# Reshaping a nanobody against a radical SAM protein

The target is a bacterial radical SAM protein; the chain shown may be one domain of it.

Target, numbered from the first residue shown: MGLQVPLVYNTSGYDSTASLKELNGVINIYLPDLRYASDKWAKKFSHAPDYVVRARQAIKEMYRQVGDLVVDESDVAQTGLIVRHLILPNGLAGIEESLTWLVRELSPTVTVSIMSQYKPMHRAPRIPLLSRKITVDEHETVLQLLTDLGIENGWVQEMGSAEEYLPDFEREGHPFSPVPQGTEDSIPAKVFRGH

Starting nanobody (VHH), also numbered sequentially: QVQLVESGGGLVQAGGSLRLSCAASRSDLIILFMGWYRQAPGKQRELVADITRSGYTIYADSVKGRFTIARDNAKNTAYLQMNSLKPEDTAVYYCNAMRNNGGRDDLWGQGTQVTVSS

Predicted starting complex, target first:
């Protein structure tokens, strides 16, 4: 008899709802990526046809199973959904569309983890729209968007972090990757407050 | 209590225009989304248009290009300009405002009849 720890499902978000339903009652914390709001970019950069509808359906099923994030008194996650989003240059990830969808279709209480340290790697330096890091203005626009959407729960990686985030689509298929226990421990983040 | 005050419905010929208004009774609230749903007889209520505090808009496919939603955040008032109206647009139009009040909190108007004659 050891201490019980929550089971975390770390995913690209491109899961079938049929597969997710088999995990109902098993997974405590879902940590999906929501990478794109455009099937054009999802197909072009990740070879993921019908990405938007599939990712949104998967996230809705995850939310139905586990609801909003619940933490204990030490801010340790116990159960719930955390949606991860990497800001891409030139608005390519469609963060306004994705966050608007999350709030409208789930709740303004949804927890988000916003990553800001995109670095062009592999073939990305040869793709002009992906060949740079995000700007301070792009980052500030996201902070204002979170405020305007009433999103009060989550983390935003600061621009000055020494850590770099490689896009999750380069990591192949491990649903229980032990990326960080408590996302906050491995991503420098500022807890934002809503008004 | 907070109420939504609606206006602007009526009878119009096909091809005509109407403008709906919806104002929250308190201007000091933070309202995340304001918009309209509609319900025709025998059908389910469906989204028509929605708008965030920042001005991001969502439209049903059936109204894109014909309807325009806007809001005045200082007055907590939304407006729906409905152009090129079709008989299929005939419905009761319900204003909706959504806020975070200890969780998702939706406010609904009483509904405004829009009738488009052929």
């Amino acid at each position: 008899m050891g201490l019980q720890v929550p089971l975390v499902y770390n995913t690209s978000g491109y899961d079938s709802t049929a597969s997710l339903k088999e995990l109902n009652g098993v997974i405590n914390i879902y940590l999906p990526d929501l990478r794109y709001a455009s099937d054009k970019w999802a197909k072009k950069f990740s070879h993921a046809p019908d990405y938007v509808v599939r990712a949104r359906q998967a996230i809705k099923e995850m939310y139905r199973q586990v609801g909003d994030l619940v933490v204990d008194e030490s801010d340790v996650a116990q159960t719930g959904l955390i949606v991860r989003h990497l800001i891409l240059p030139n608005g390519l990830a469609g963060i306004e569309e994705s966050l608007t969808w999350l709030v409208r279709e789930l709740s303004p209480t949804v927890t988000v983890s916003i990553m800001s340290q995109y670095k062009p790697m592999h073939r990305a330096p040869r793709i002009p729209l992906l060949s740079r890091k995000i700007t301070v203005d792009e980052h500030e626009t996201v902070l204002q968007l979170l405020t305007d959407l009433g999103i009060e729960n989550g983390w935003v990686q600061e621009m000055g972090s020494a850590e770099e985030y490689l896009p999750d689509f380069e990591r192949e298929g491990h649903p229980f990757s032990p990326v960080p226990q408590g996302t906050e421990d491995s991503i420098p983040a500022k807890v934002f407050r809503g008004h | 209590q907070v109420q939504l005050v609606e206006s602007g419905g009526g009878l119009v010929q096909a091809g005509g225009s109407l403008r709906l208004s919806c104002a929250a009774s308190r201007s000091d609230l933070i309202i995340l989304f304001m918009g309209w749903y509609r319900q025709a007889p025998g059908k389910q209520r469906e989204l028509v248009a929605d708008i965030t505090r920042s001005g991001y808009t969502i439209y049903a496919d059936s109204v894109k290009g014909r309807f325009t939603i806007a809001r005045d955040n200082a007055k907590n008032t939304a407006y729906l300009q409905m152009n090129s109206l079709k008989p299929e647009d005939t419905a009761v139009y319900y204003c909706n405002a959504m806020r975070n009040n200890g969780g998702r909190d939706d406010l609904w108007g009483q509904g405004t009849q829009v009738t488009v004659s052929s």

Every structure and every effect on binding described here was computed by a model, and none was measured.

## Step 1: positions 56 and 100

This step put arginine in place of Tyr56 (CDR2) and serine in place of Asn100 (CDR3). Computed binding went down sharply, so the starting design stayed the template. There, Tyr56 packed against the target's Glu96, Glu97 and Thr100, while Asn100 lay against its Pro108. The model could not place the double mutant reliably, so its new contacts are unknown. A positive charge beside two glutamates sounds favorable, and the contacts do not explain the drop.

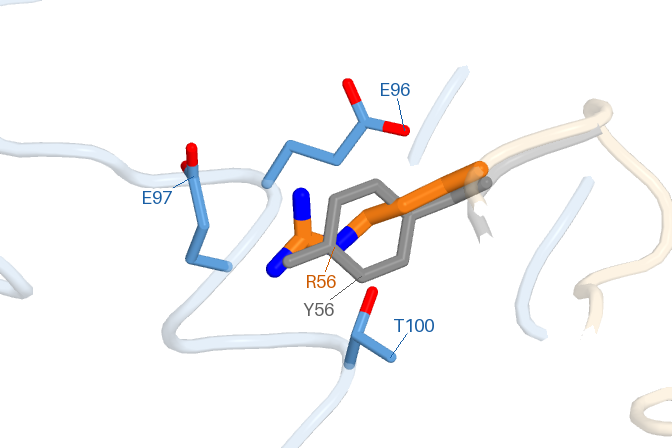
Close-up of arginine in place of Tyr56, with the old side chain in gray, the new one in orange and the target's Glu96, Glu97 and Thr100 in blue. Dashes in these pictures mark polar contacts in a single prediction; the description keeps to bonds found in a majority of the models.

## Step 2: positions 32, 33, 50 and 53

Four mutations came together: asparagine in place of Leu32 and tryptophan in place of Phe33 (both CDR1), then arginine in place of Asp50 and lysine in place of Arg53 (both CDR2). The variant ranked far worse, and the template was unchanged. Leu32 had packed on the target's Pro108, Leu149 and Gly150, and Phe33 on its Thr100, Val103 and Arg104. Asp50 had formed a salt bridge with that same Arg104, whereas Arg53 made only slight contact. No trustworthy pose emerged. Arginine at 50 would set positive charge against positive charge, a likely contributor, though the four effects cannot be separated.

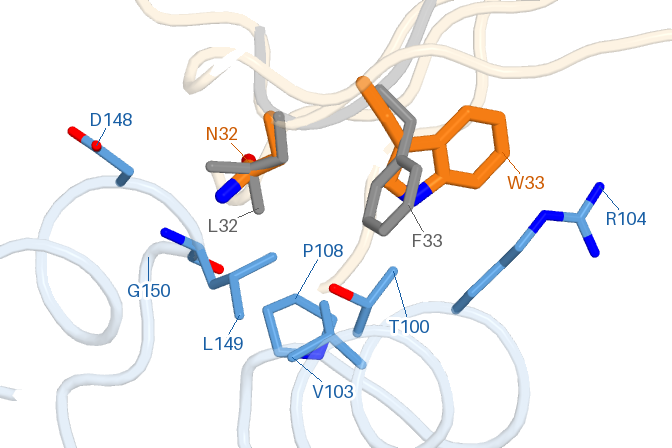
Close-up of asparagine in place of Leu32 and tryptophan in place of Phe33, laid onto the earlier design's pose, with the target's Thr100, Val103, Arg104, Pro108, Asp148, Leu149 and Gly150.

## Step 3: positions 32, 33, 100 and 106

Here tyrosine went in place of Leu32, leucine in place of Phe33, serine in place of Asn100 and asparagine in place of Asp106 (CDR3). The modelled interaction got much weaker, and the starting design remained the template. The first three positions held the target contacts already described; Asp106 had no lasting one. Again the prediction gave no dependable pose. Leucine is smaller than phenylalanine and has no ring, which may have thinned the contact with the target's helix, but no single mutation can be blamed.

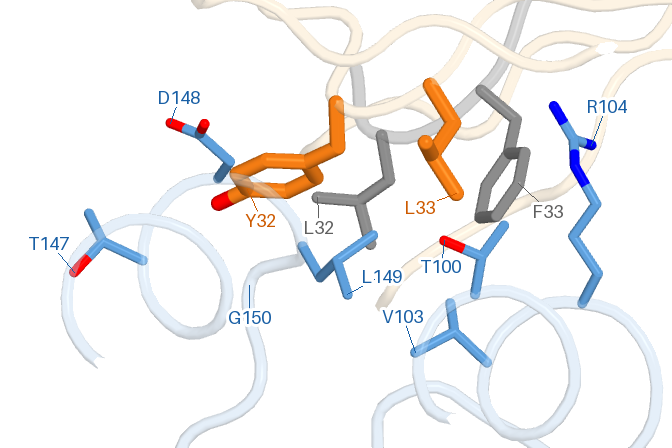
Close-up of leucine in place of Phe33 and tyrosine in place of Leu32, with the target's Thr100, Val103, Arg104, Thr147, Asp148, Leu149 and Gly150.

## Step 4: positions 30 and 98

Histidine in place of Ile30 (CDR1) was paired with phenylalanine in place of Met98 (CDR3). The pair ranked better and became the new template. Ile30 had touched nothing steadily; His30 packed on the target's Thr147 and its side chain hydrogen-bonded to that residue's backbone. Met98 had rested on Pro108 of the target, and Phe98 covered Val103 as well. Asn100 also gained a hydrogen bond to the backbone of the target's Gly150, while Ser54 let go of Asp148. A polar side chain at 30 and a ring at 98 both plausibly helped, in unknown shares.

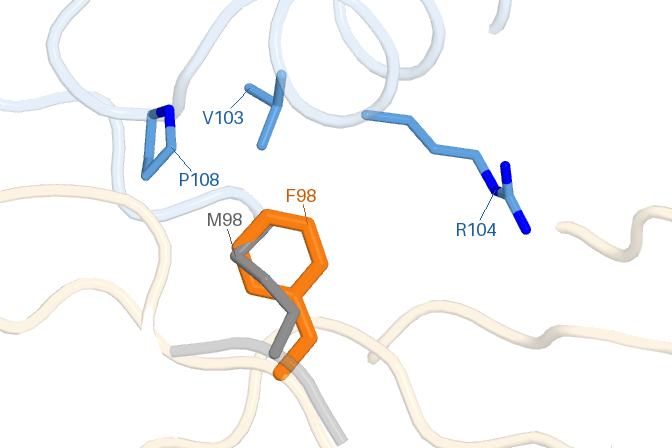
Close-up of phenylalanine in place of Met98, with the target's Val103, Arg104 and Pro108.

## Step 5: position 33

A single mutation, methionine in place of Phe33, was made in CDR1. Computed binding went down, and the template was kept. In that template Phe33 reached the target's Thr100, Val103, Arg104 and Leu149; Met33 held only Val103 and Arg104. Thr52 picked up Leu149 and Phe98 picked up Arg104, but the nanobody's own Arg104 now sat close to the target's Arg104. Those like charges probably offset some of what was gained.

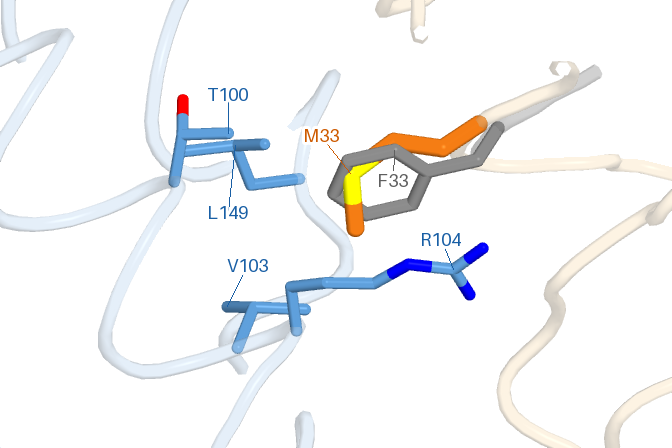
Close-up of methionine in place of Phe33, with the target's Thr100, Val103, Arg104 and Leu149.

## Step 6: position 98

Tryptophan in place of Phe98 was the only mutation. The modelled interaction got stronger, and this variant became the template. Phe98 had packed on the target's Val103 and Pro108; Trp98 kept both and added Arg104, though Leu32 lost its contact with Pro108. The likeliest reason is size: the larger aromatic side chain covers more of the target.

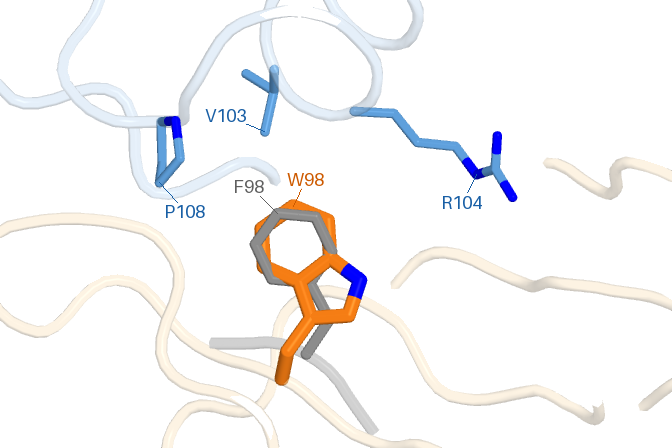
Close-up of tryptophan in place of Phe98, with the target's Val103, Arg104 and Pro108.

## Step 7: positions 33 and 105

Methionine in place of Phe33 returned, now beside Trp98 and together with threonine in place of Asp105 (CDR3). It ranked worse, leaving the template as it was. Met33 kept only the target's Arg104 out of the four residues Phe33 had touched, and Tyr37, in the framework, lost its hydrogen bond to that arginine. Leu32 and the nanobody's Arg104 moved onto Pro108, and Thr52 onto Leu149. Position 105 had no steady contact before or after. The shrunken contact at 33 probably mattered more than these gains.

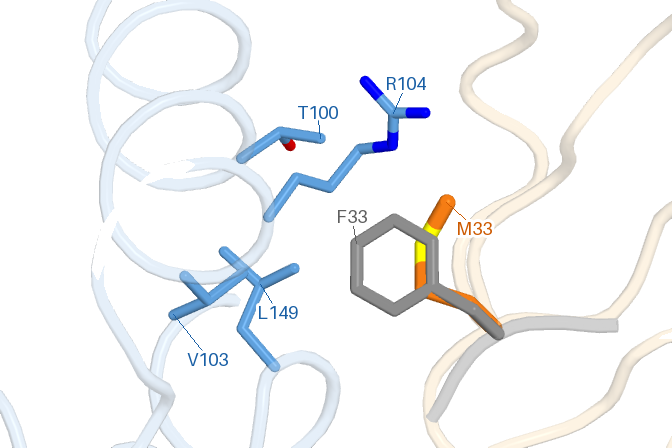
Close-up of methionine in place of Phe33, with the target's Thr100, Val103, Arg104 and Leu149.

## Step 8: positions 33 and 56

Tyrosine in place of Phe33 was combined with phenylalanine in place of Tyr56, so one hydroxyl was added and another removed. Computed binding went down by a large margin, and the template stood. Phe33 had covered the target's Thr100, Val103, Arg104 and Leu149, and Tyr56 its Glu96, Glu97 and Thr100. The model settled on no clear arrangement for the variant. Losing a polar group near two glutamates may have hurt, but the pair cannot be untangled.

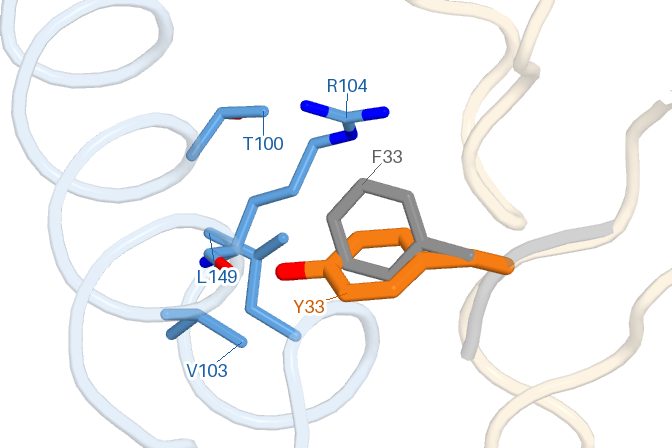
Close-up of tyrosine in place of Phe33, laid onto the earlier design's pose, with the target's Thr100, Val103, Arg104 and Leu149.

## Step 9: position 33

Methionine in place of Phe33 was then tried alone in the Trp98 template. It ranked far worse, and the template was retained. As in step 7, only the contact with the target's Arg104 survived at this position. The lost contacts fit a decline, but they do not explain why it was larger than when threonine at 105 came along.

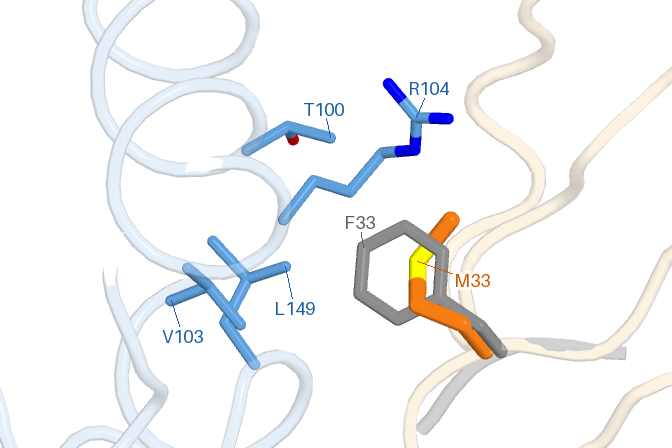
Close-up of methionine in place of Phe33, with the target's Thr100, Val103, Arg104 and Leu149.

## Step 10: positions 33, 52, 98 and 104

This step combined isoleucine in place of Phe33, isoleucine in place of Thr52 (CDR2), phenylalanine in place of Trp98 and lysine in place of the nanobody's Arg104 (CDR3). The modelled interaction got much weaker, and the template did not change. Ile33 gave up the target's Thr100 and Val103, and Phe98 gave up its Arg104. Ile52 packed on Asp148 and Leu149, and Lys104 hydrogen-bonded to the backbone of the target's Arg104. However, His30 lost its hydrogen bond to Thr147, and Ser54 lost one to Glu96. Less aromatic surface is a reasonable part of the explanation.

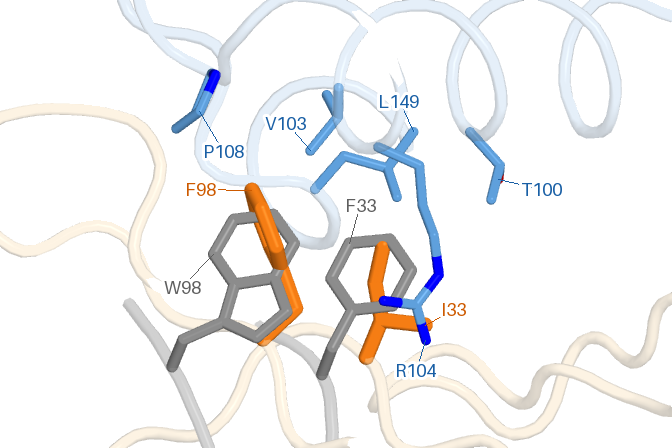
Close-up of isoleucine in place of Phe33 and phenylalanine in place of Trp98, with the target's Thr100, Val103, Arg104, Pro108 and Leu149.

## Step 11: positions 30, 32, 98 and 99

Arginine in place of His30, proline in place of Leu32, phenylalanine in place of Trp98 and tyrosine in place of Arg99 (CDR3) were made together. Computed binding went down steeply; the template carried on. Arg30 formed a salt bridge with the target's Asp148 but lost histidine's hydrogen bond to the Thr147 backbone. Pro32 kept Leu149 and lost Gly150, Phe98 lost Pro108, and Tyr99 made only passing contact with Pro108. The new salt bridge evidently did not make up for the rest, and the individual costs remain unknown.

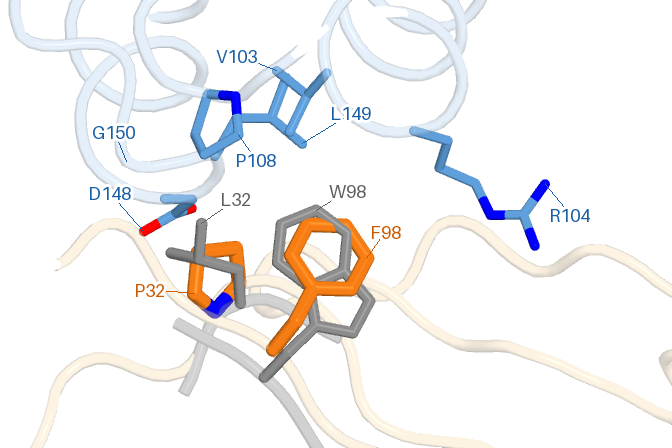
Close-up of proline in place of Leu32 and phenylalanine in place of Trp98, with the target's Val103, Arg104, Pro108, Asp148, Leu149 and Gly150.

## Step 12: positions 30, 32, 58 and 100

The mutations were isoleucine in place of His30, tyrosine in place of Leu32, asparagine in place of Ile58 (CDR2) and serine in place of Asn100. The variant ranked far worse, so the template held. It had relied on His30 at the target's Thr147, Leu32 on Leu149 and Gly150, Ile58 on Arg104, and Asn100 on Pro108 and the Gly150 backbone. No firm pose was predicted. Isoleucine's side chain cannot hydrogen-bond, so that link at position 30 was presumably lost.

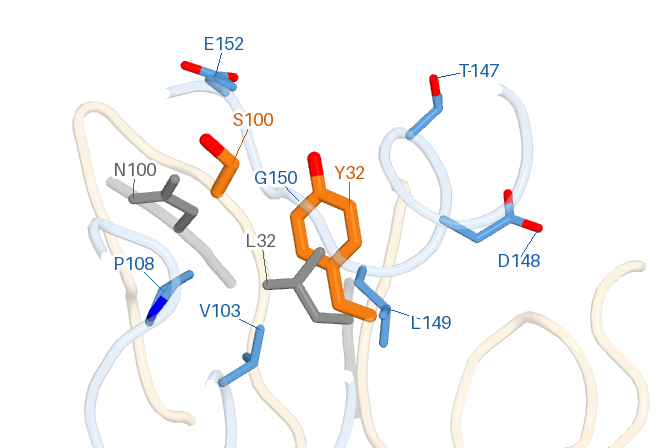
Close-up of tyrosine in place of Leu32 and serine in place of Asn100, with the target's Val103, Pro108, Thr147, Asp148, Leu149, Gly150 and Glu152.

## Step 13: position 52

Serine in place of Thr52 was made alone. The design ranked about level with the template, which was kept. Thr52 had only grazed the target's Thr100 and Leu149, and Ser52 only grazed Glu96. Ser54 regained Asp148 while Tyr37 lost its hydrogen bond to the target's Arg104. Two small, polar side chains with little contact would be expected to behave alike.

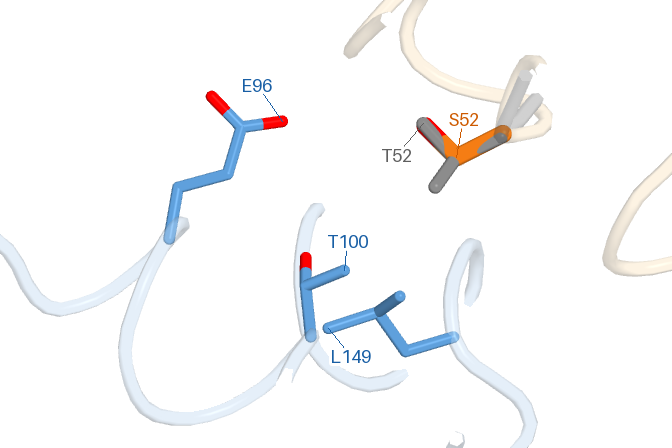
Close-up of serine in place of Thr52, with the target's Glu96, Thr100 and Leu149.

## Step 14: position 103

Valine in place of Gly103, in CDR3, was the sole mutation. The modelled interaction got weaker, and the template stayed. Gly103 had lightly touched the target's Ser107, Pro108 and Thr109; Val103 of the nanobody touched only Thr109. Thr52 gained Leu149 and the nanobody's Arg104 gained Pro108. Valine's added bulk probably fits poorly here.

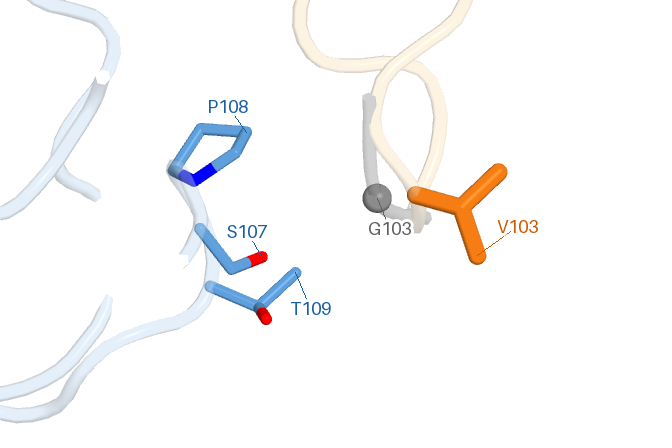
Close-up of valine in place of Gly103, with the target's Ser107, Pro108 and Thr109.

## Step 15: position 56

Arginine in place of Tyr56 was tested alone. Computed binding went down heavily, and the template survived. Arg56 still packed on the target's Glu96, Glu97 and Thr100, and even formed salt bridges with both glutamates. Leu32 gained Pro108, and Tyr37 lost its hydrogen bond to the target's Arg104, a loss that had cost nothing noticeable in step 13. The contacts do not account for this result.

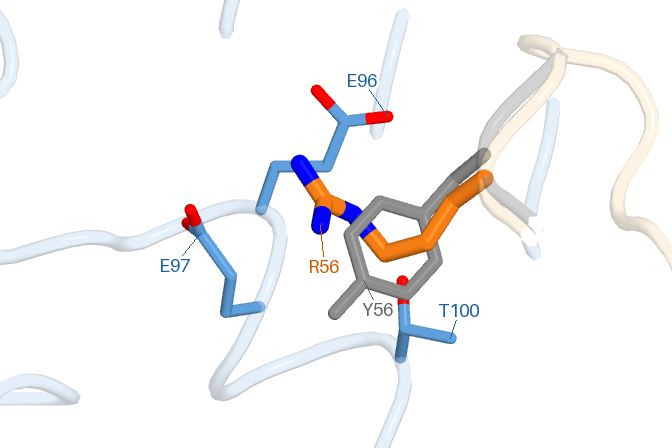
Close-up of arginine in place of Tyr56, with the target's Glu96, Glu97 and Thr100.

## Step 16: positions 32, 33, 52 and 99

Isoleucine in place of Leu32, methionine in place of Phe33, serine in place of Thr52 and tyrosine in place of Arg99 were combined. The set ranked better and became the template. Ile32 kept the target's Leu149 and Gly150, Met33 kept Thr100 and Arg104, Ser52 grazed Glu96, and Tyr99 had no steady contact. His30 added a hydrogen bond to the Asp148 backbone, which may have helped. Methionine at 33 had failed alone and serine at 52 had been neutral, so the gain depends on the company they kept or on the other two mutations.

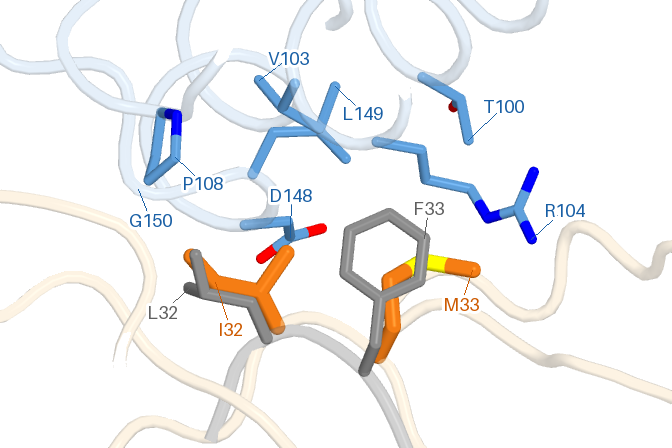
Close-up of isoleucine in place of Leu32 and methionine in place of Phe33, with the target's Thr100, Val103, Arg104, Pro108, Asp148, Leu149 and Gly150.

## Step 17: positions 56 and 100

Arginine in place of Tyr56 and serine in place of Asn100 were paired once more, now in the newer template. The modelled interaction got far weaker, and the template was not replaced. Arg56 kept tyrosine's contacts and added a salt bridge with the target's Glu97. Ser100 still packed on Pro108 but lost the hydrogen bond to the Gly150 backbone, and Met33 lost Thr100. Serine's shorter side chain may explain the missing hydrogen bond.

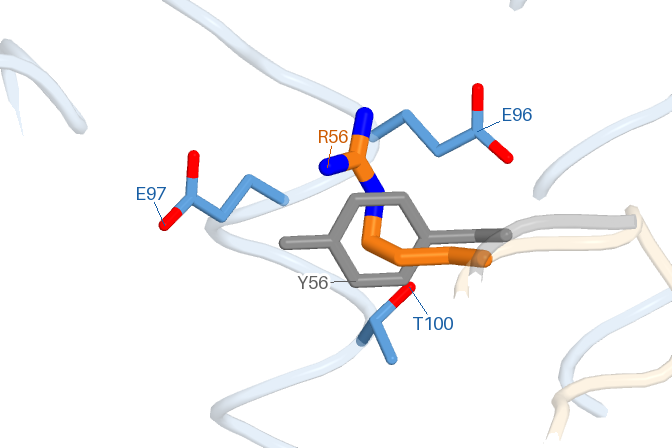
Close-up of arginine in place of Tyr56, with the target's Glu96, Glu97 and Thr100.

## The best design

The variant from step 16 finished as the overall best, ranked far better than the starting nanobody. It carries His30, Ile32, Met33, Ser52, Trp98 and Tyr99.

Final nanobody: QVQLVESGGGLVQAGGSLRLSCAASRSDLHIIMMGWYRQAPGKQRELVADISRSGYTIYADSVKGRFTIARDNAKNTAYLQMNSLKPEDTAVYYCNAWYNNGGRDDLWGQGTQVTVSS

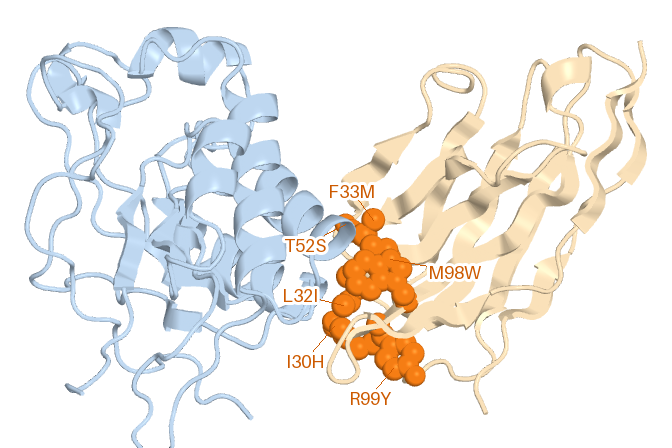
The whole final complex, with the target in pale blue, the nanobody in pale orange and the side chains that differ from the start as orange spheres.

## What this target wants from a binder

The predictions favor a large aromatic side chain at position 98, over the target's Val103, Arg104 and Pro108; tryptophan beat phenylalanine there in a direct comparison. They favor tyrosine at 56, beside Glu96, Glu97 and Thr100. Arginine failed there even alone, despite its salt bridges, and phenylalanine failed in a pair. Position 32 suits a compact aliphatic side chain, leucine or isoleucine, against Leu149 and Gly150; asparagine, tyrosine and proline appeared only in failed sets.

At position 30, histidine reaches the backbone of Thr147 and Asp148, and at 100, asparagine reaches that of Gly150. Serine at 100 lost every time, though never alone. Asp50 is best left acidic opposite the target's Arg104, where arginine appeared in one failed set. Glycine is preferred at 103, since valine alone did worse, while threonine and serine are interchangeable at 52.

Position 33 needs the most caution. Phenylalanine beat methionine in both single swaps, yet the best design carries methionine, so its value depends on its neighbors. Above all, a new salt bridge at this site does not guarantee stronger predicted binding.